# Designing a minibinder for a C3H1-type domain-containing protein

The target is a C3H1-type domain-containing protein from leotiomyceta.

Target sequence: MHHGSKVCFQFRDLGFCSYGTNCRYSHTRDTRSRVYHPEGRNKKKTQQPCRHPRRKSQQDLDAISSFFSQYPGFAYNPQRGVAEEFYRMCNFFAWDRDDSERREARQAFKDAMVIQFNSLYGTDISNIENWHKLCIAVNIEPLPTTIAECKQEIEKIHVNLVDLVDTSRQQVELFSSLEGLREYTIKSGKYFPKESAYAGGVLKFLLRQIFS

Starting binder: MKLTKEQADEVYDFALFNDFYNEEMKRLFDKVANAEGEEFKKRKEEFLEYARKELKGYYLASFLIRYLEKQ

Co-folded model of the target and the binder:
């Protein structure tokens, strides 16, 4: 448990952990939020200290849902795609493409996606359970019995990483070619950040293998 | 021959999301987005030369470059 990145104003604005509160700051995402603070929306209590059983108030939200909760005027629909909702939110607020608020939201969304990846698939490259979670998500069956075999099977797959962190999906689309993945990625605007201080080793492996 | 507005928006979104958007990128690509016919072909090639250089080594570079080459 660490929160080093929180300068929590990110959270600063919100909504949860940082819903005001000031954890130590990272975290969660991290809300470097906005001034519109939704104080009004959360009366439930405090935004508690980080060591609190934040789980009660925060654990019900994954990192991407927590990102959207910083924008209480936007009615996030977790049954829709996460990238689609991000772009719908930008349109809802009428942010121009280079608006500073849209740029800030985009960075927070990028950070949330990396944190979500680590939460779903783990960070420790020596733990085969992490690789199995990824194999299951991309329909590799039967599950290989070694990490090296997991990596070999994963290297054969073309998949969009934003889809892998999209909890609205039960299954992700696998592309038969890199060109198909390229076209899908551009048309959908689903770009996963290439580098982040939060990225764990499993994600770093994928960024080097799937796109190279 | 020209880009549709949707196609141009896809390129601007790529640039913004991937930290490729700046005054020079915008100056060059605005010319592509507003061109048609032979001017479009010329402005597109000028932009592609810029993008190939600026995105060299970036893991999504081929995504943008190949997309535009097909237009």
């Amino acid at each position: 448990m660490h929160h080093g990145s929180k300068v929590c104003f990110q959270f600063r604005d919100l909504g949860f952990c940082s819903y005001g509160t000031n954890c130590r700051y990272s975290h969660t995402r991290d809300t470097r939020s906005r001034v519109y603070h939704p104080e009004g929306r959360n009366k439930k209590k405090t935004q508690q200290p980080c060591r609190h059983p934040r789980r009660k108030s925060q654990q019900d939200l994954d990192a991407i849902s927590s990102f959207f909760s910083q924008y209480p005027g936007f009615a996030y629909n977790p049954q829709r795609g996460v990238a689609e909702e991000f772009y719908r939110m930008c349109n809802f607020f009428a942010w121009d493409r280079d608006d500073s608020e849209r740029r800030e939201a985009r960075q927070a969304f990028k950070d949330a996606m990396v944190i979500q990846f680590n939460s779903l698939y783990g960070t420790d490259i020596s733990n085969i359970e992490n690789w199995h979670k990824l194999c299951i998500a991309v329909n590799i069956e039967p599950l290989p019995t070694t990490i090296a075999e997991c990596k070999q099977e994963i290297e054969k797959i073309h998949v969009n990483l934003v889809d892998l962190v999209d909890t609205s999906r039960q299954q992700v689309e696998l592309f038969s070619s890199l060109e198909g993945l390229r076209e899908y990625t551009i048309k959908s605007g689903k770009y996963f950040p290439k580098e982040s201080a939060y990225a764990g080793g499993v994600l770093k492996f994928l960024l080097r293998q799937i796109f190279s | 021959m020209k880009l549709t507005k949707e196609q141009a928006d896809e390129v601007y979104d790529f640039a913004l999301f991937n930290d490729f958007y700046n005054e020079e990128m915008k100056r060059l690509f605005d010319k592509v987005a507003n061109a048609e016919g032979e001017e479009f072909k010329k402005r597109k090639e000028e932009f592609l030369e810029y993008a190939r250089k600026e995105l060299k080594g970036y893991y999504l570079a081929s995504f943008l470059i190949r997309y535009l080459e097909k237009q």

All structures and binding effects here are model predictions, and experiments could show something different.

## Round 1: N18Q, Y21S, Y59F and R66K

In the starting binder, our first baseline, N18 rests on target Y191, Y21 grazes target D98, and R66 pairs with target E179. Binder Y59 hydrogen-bonds to the target's F192 backbone and lies against K194, L207 and F211. Do these replacements impair predicted binding?

Result: Yes, severely. No reliable pose emerges, so the loss cannot be traced to any one replacement.

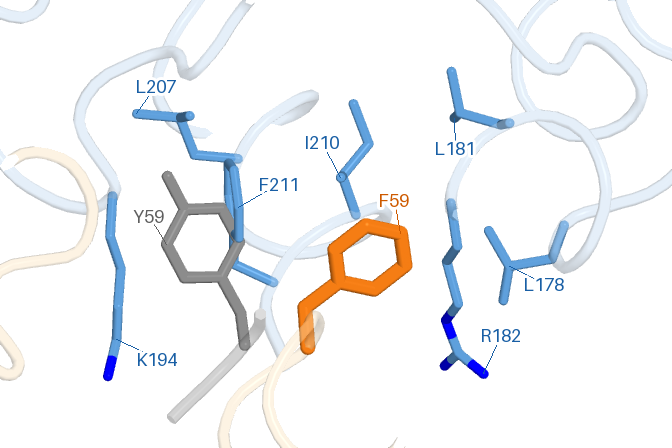
Y59F near target K194, L207 and F211, with the old side chain gray, the new one orange and target residues blue. Here and below, any dashes link polar atoms that lie close in one sampled model; some don't hold up in repeat predictions, and the text doesn't count them.

## Round 2: Y21E

Binder Y21 sits in a loop, just brushing target D98. Is Y21E predicted to be better, worse or equivalent?

Result: Much worse. E21 puts a negative charge beside D98, and repulsion probably disturbs the fit. Contacts with target R97, Y191 and L207 also disappear elsewhere.

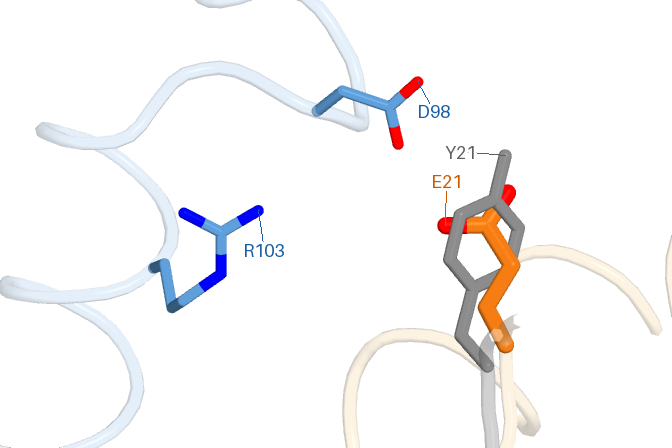
Y21E with target D98 and R103.

## Round 3: D13E, L16F, L60M and F63A

In the binder's first helix, D13 forms a salt bridge with target R97, which L16 also touches. In its fourth, L60 meets target Y191, and F63 covers L181, R182, T185, I186 and F211. Does this variant retain less predicted affinity than the baseline?

Result: Yes, far less. E13 reaches target Y87 and R102, F16 adds D98, and M60 shifts to R182 and T185, but A63 keeps only R182. Uncovering a largely hydrophobic patch may outweigh the gains, though no replacement is isolated.

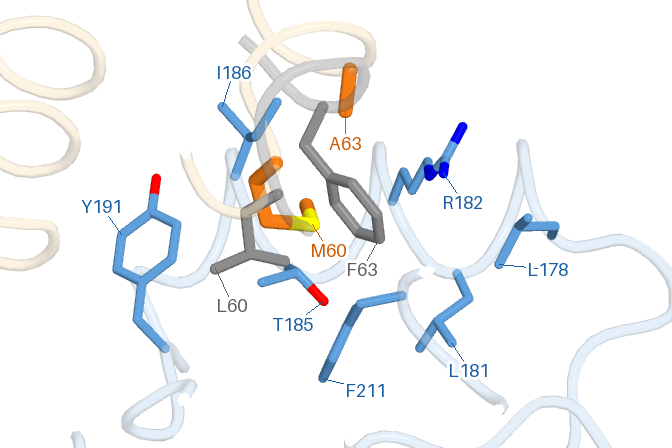
F63A and L60M with target L181, R182, T185, I186 and F211.

## Round 4: Y59F

Y59F removes the hydroxyl from the binder's loop tyrosine, which hydrogen-bonds to the target's F192 backbone. Does it leave predicted affinity intact?

Result: No, affinity drops. F59 still lies against target K194, L207 and F211, but the hydrogen bond is gone. Losing that anchor with nothing in exchange is the likely cost.

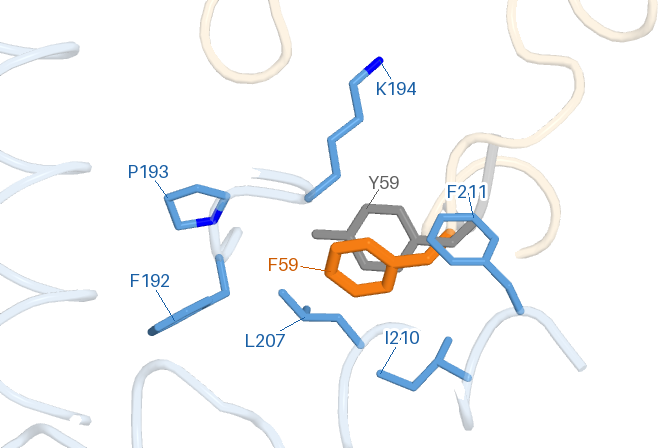
Y59F with target F192, K194, L207 and F211.

## Round 5: D13N

Binder D13, in the first helix, pairs with target R97. Does replacing it with a neutral amide impair predicted binding?

Result: Not at all; it is enhanced. N13 gives up the salt bridge but nestles against target Y87 and hydrogen-bonds to it. An amide can both donate and accept hydrogen bonds and costs less to bury than a charge, which may explain the gain. D13N joins the baseline.

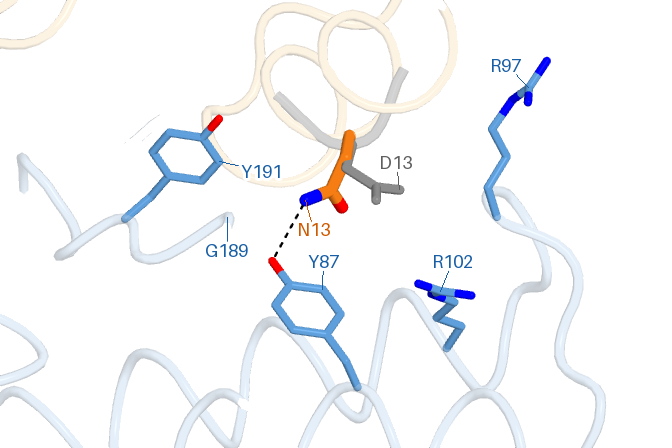
D13N with target Y87, R97 and R102.

## Round 6: F14M, L16F, F17I and L60P

Binder F14 contacts target I186 and Y191, while L16 meets R97, D98 and R106. Binder F17 sits among target R106, F109, K110, M113 and Y191, and L60 also touches Y191. Is the variant a better, worse or equivalent binder in the model?

Result: Far worse, with no dependable pose. Removing the rings at 14 and 17 and putting proline in a helix are both plausible causes, but they cannot be separated.

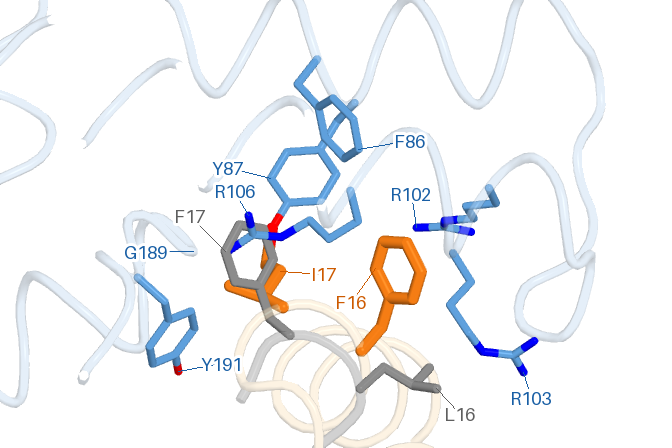
F17I and L16F with target F86, Y87, R102, R106 and Y191.

## Round 7: Y12H, L16I, Y59G and L60F

Binder Y12 and L16 both lean on target R97. Binder Y59 occupies the patch around target K194, L207 and F211, and L60 touches Y191. Does this variant hold less predicted affinity than the baseline?

Result: Yes, much less. H12 and I16 stay on R97, and F60 spreads over target T185, Y191, F192 and F211. G59, however, scarcely reaches the target. The larger residue at 60 seemingly cannot make up for the missing ring at 59, though the other replacements may contribute.

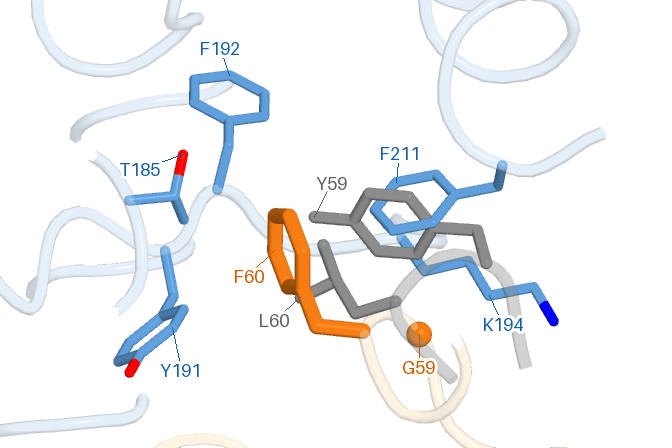
Y59G and L60F with target Y191, F192, K194 and F211, the old binder laid onto the new pose.

## Round 8: F17M

The ring of binder F17 lies among target R106, F109, K110, M113 and Y191. Does F17M leave predicted affinity intact?

Result: No, it falls. M17 keeps R106, Y191 and the backbone hydrogen bond to K110, and adds target F86, but no longer presses against F109, K110 or M113. A flexible chain probably fills this site less well than a broad, rigid ring.

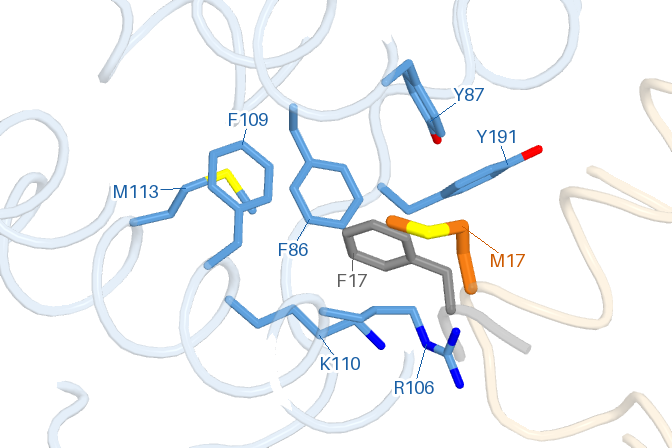
F17M with target F86, R106, F109, K110, M113 and Y191.

## Round 9: E10R, F14Y, F17L and L64F

Binder E10 forms a salt bridge with target K187. Binder F14 rests on target I186 and Y191, F17 fills the site by F109, and L64 skims I186. Is predicted binding impaired by these replacements?

Result: Yes, heavily, and no trustworthy pose is found. Reversing the charge beside K187 could hurt, as could losing the ring at 17, but neither is tested alone here.

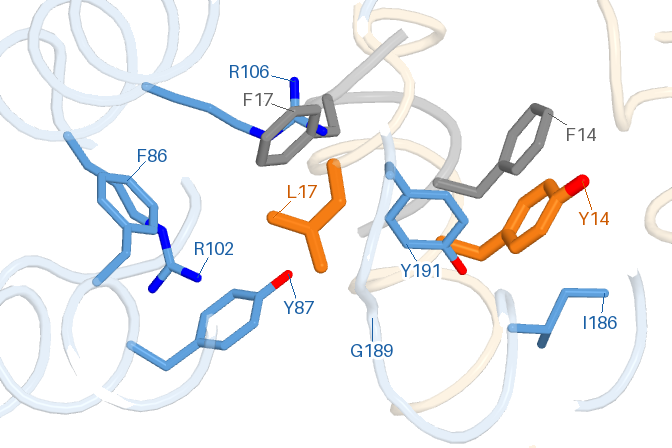
F17L and F14Y with target F86, Y87, R106, I186 and Y191.

## Round 10: E10K, L16A, Y21M and F63Y

Binder E10 pairs with target K187, L16 meets R97 and D98, and Y21 grazes D98. Binder F63 covers the patch around target L181, I186 and F211. Is the prediction better, worse or equivalent?

Result: Much worse. K10 trades the salt bridge for a hydrogen bond to the K187 backbone, A16 touches only target R106, and M21 finds no lasting partner. Y63 leaves the hydrophobic patch for target E179 and R182. Reduced packing in both binder helices is a likely explanation.

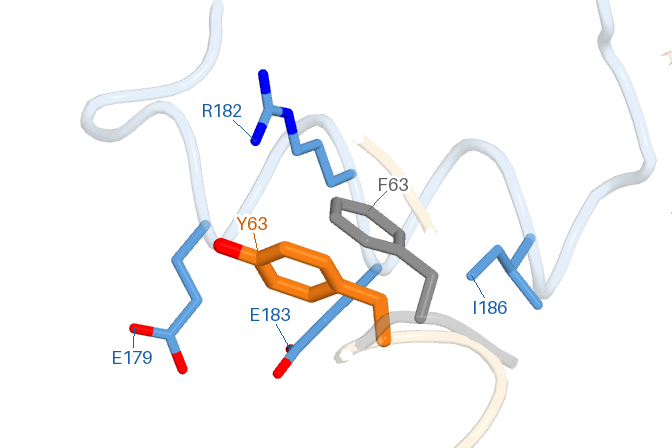
F63Y with target E179, R182, E183 and I186, the old binder laid onto the new pose.

## Round 11: L16F, Y58F, Y59W and F63G

Binder L16 touches target R97, D98 and R106. Binder Y58 and Y59 both rest on target K194, with Y59 also contacting F192, L207 and F211, while F63 covers L181, R182, T185, I186 and F211. Does this variant retain less predicted affinity than the baseline?

Result: No, it holds more. F16 lies among target R97, R102, R103 and R106, where an aromatic face suits the arginines. W59 settles against target L178, L181, R182, I210 and F211, with a backbone hydrogen bond to R182. F58 and G63 make only glancing contact, and binder N13 switches its hydrogen bond from target Y87 to R97.

Tryptophan appears to take over much of the patch F63 vacates, which could explain why shrinking 63 is tolerated here but accompanies a loss in round 3. No replacement can be credited alone, and all four enter the baseline.

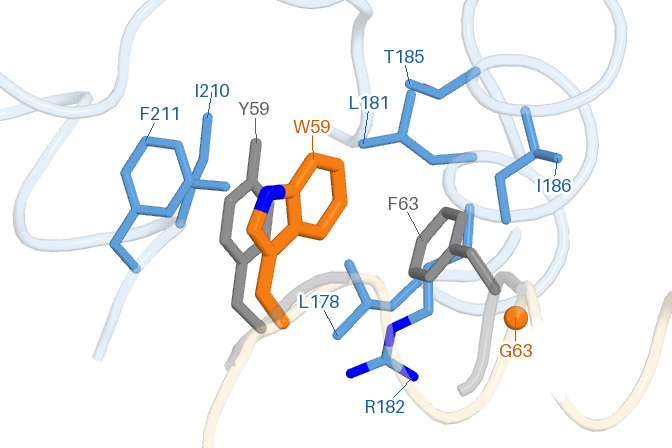
Y59W and F63G with target L178, L181, R182, I210 and F211, the old binder laid onto the new pose.

## Round 12: K26I

Binder K26, in the second helix, now forms a salt bridge with target D98. Does K26I leave predicted affinity intact?

Result: No, affinity declines. I26 hardly reaches D98, and binder N13 and F16 lose their hold on neighboring target R97. The charge pair probably steadies this target loop against the binder.

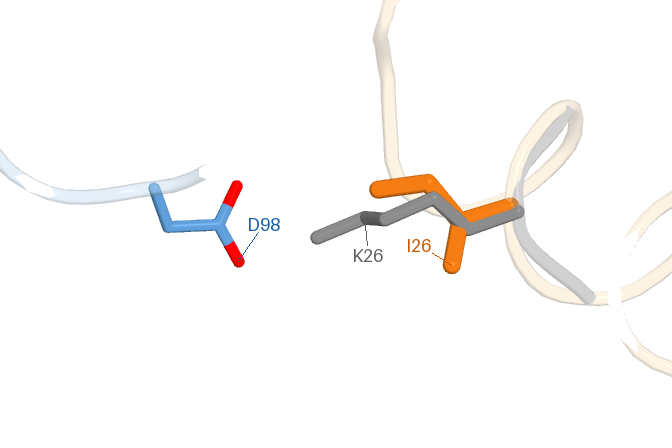
K26I with target D98.

## Round 13: E10D, F16M, Y21H and K70M

Binder E10 now only brushes target I186, K187 and Y191, and K70 skims target E183. Binder F16 sits in the target's arginine cluster, and Y21 rests on R97. Do these replacements impair predicted binding?

Result: No, it is roughly preserved. M16 keeps target R97, R102 and R106, H21 stays on R97, D10 remains marginal, and M70 has no persistent contact. Most of the packing survives, which may explain the tolerance. The baseline is unchanged.

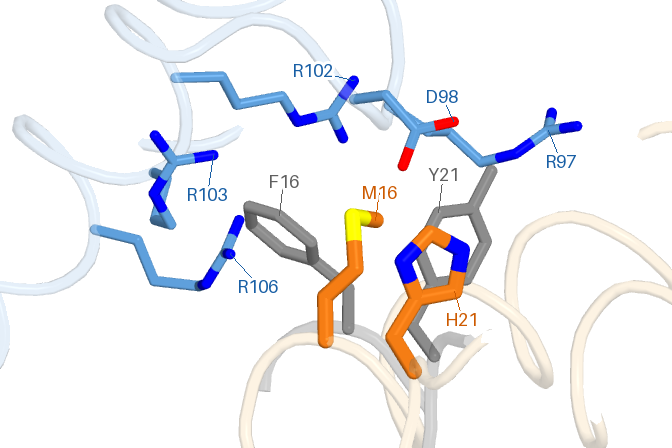
F16M and Y21H with target R97, D98, R102, R103 and R106.

## Round 14: E10L, Y12M, D19N and G63D

Binder E10 and G63 lie lightly against target I186, Y12 rests on target R97, and D19 pairs with target R106. Is this variant expected to be better, worse or equivalent?

Result: Far worse. L10 meets target I186 and K187, M12 keeps R97, and N19 swaps its salt bridge for a hydrogen bond to K110. D63 pairs with target R182, but binder W59 loses target L178. Crowding a charge against the hydrophobic patch may be costly, as may neutralizing position 19.

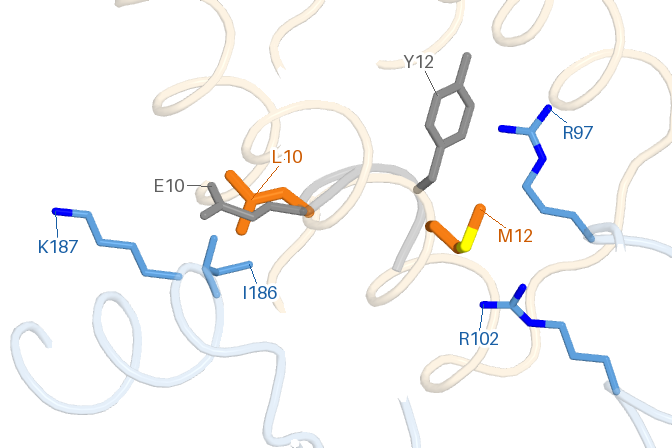
E10L and Y12M with target R97, R102, I186 and K187.

## Round 15: F16E, F17V, W59Y and R66Y

Binder F16 lies among the target's arginines, and F17 touches target F86, Y87, R106, F109, K110 and Y191. Binder W59 fills the patch by target L178 and L181, and R66 pairs with target E179. Does this variant keep less predicted affinity than the baseline?

Result: Yes, far less. E16 forms salt bridges with target R97, R102 and R106, but V17 keeps only R106 and Y191. Y59 loses L178 and L181, and Y66 touches E179 without a charge pair. The new salt bridges apparently cannot repay these combined losses.

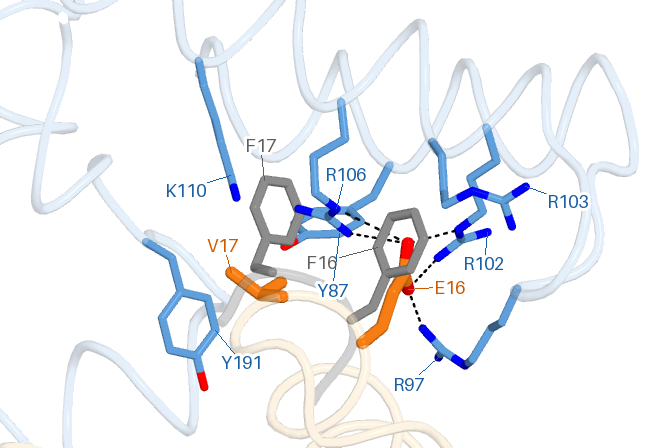
F17V and F16E with target Y87, R97, R102, R106 and Y191.

## What this target wants from a binder

The best design is the round 11 baseline, carrying D13N, L16F, Y58F, Y59W and F63G. It is predicted to bind far better than the starting binder, with a confidently modelled interface.

Final binder: MKLTKEQADEVYNFAFFNDFYNEEMKRLFDKVANAEGEEFKKRKEEFLEYARKELKGFWLASGLIRYLEKQ

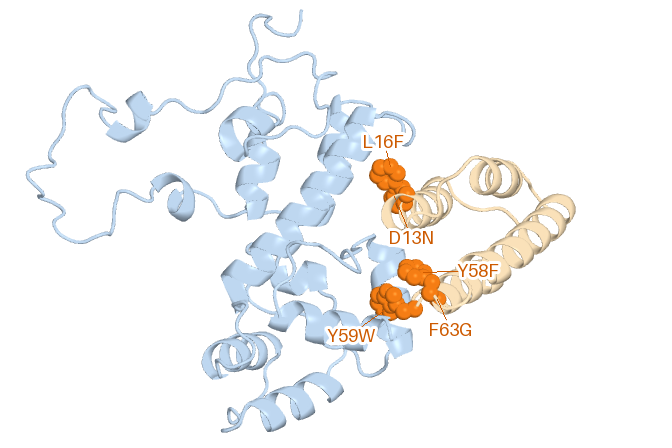
The whole final complex, with the target pale blue, the binder pale orange and side chains that differ from the start as orange spheres.

The predictions favor large nonpolar side chains on both sides of the interface. In the binder's first helix, F17 fills the site by target F86, F109 and Y191, and F14 covers I186 and Y191. Position 16 suits phenylalanine, or perhaps methionine, against the target's arginines. On the other side, binder W59 covers target L178, L181, I210 and F211, with glycine at 63 favored only as part of that combination.

Around these anchors, the models favor a neutral amide at binder position 13 and lysine at 26, facing target D98. The best design also keeps binder D9, D19 and R66 paired with target R97, R106 and E179, though none is tested alone.

The predictions argue against a negative charge at binder position 21, losing the ring at 17, and stripping the hydroxyl from a tyrosine at 59. More tentatively, they disfavor leaving the patch around target L181 uncovered or trading close packing for extra salt bridges.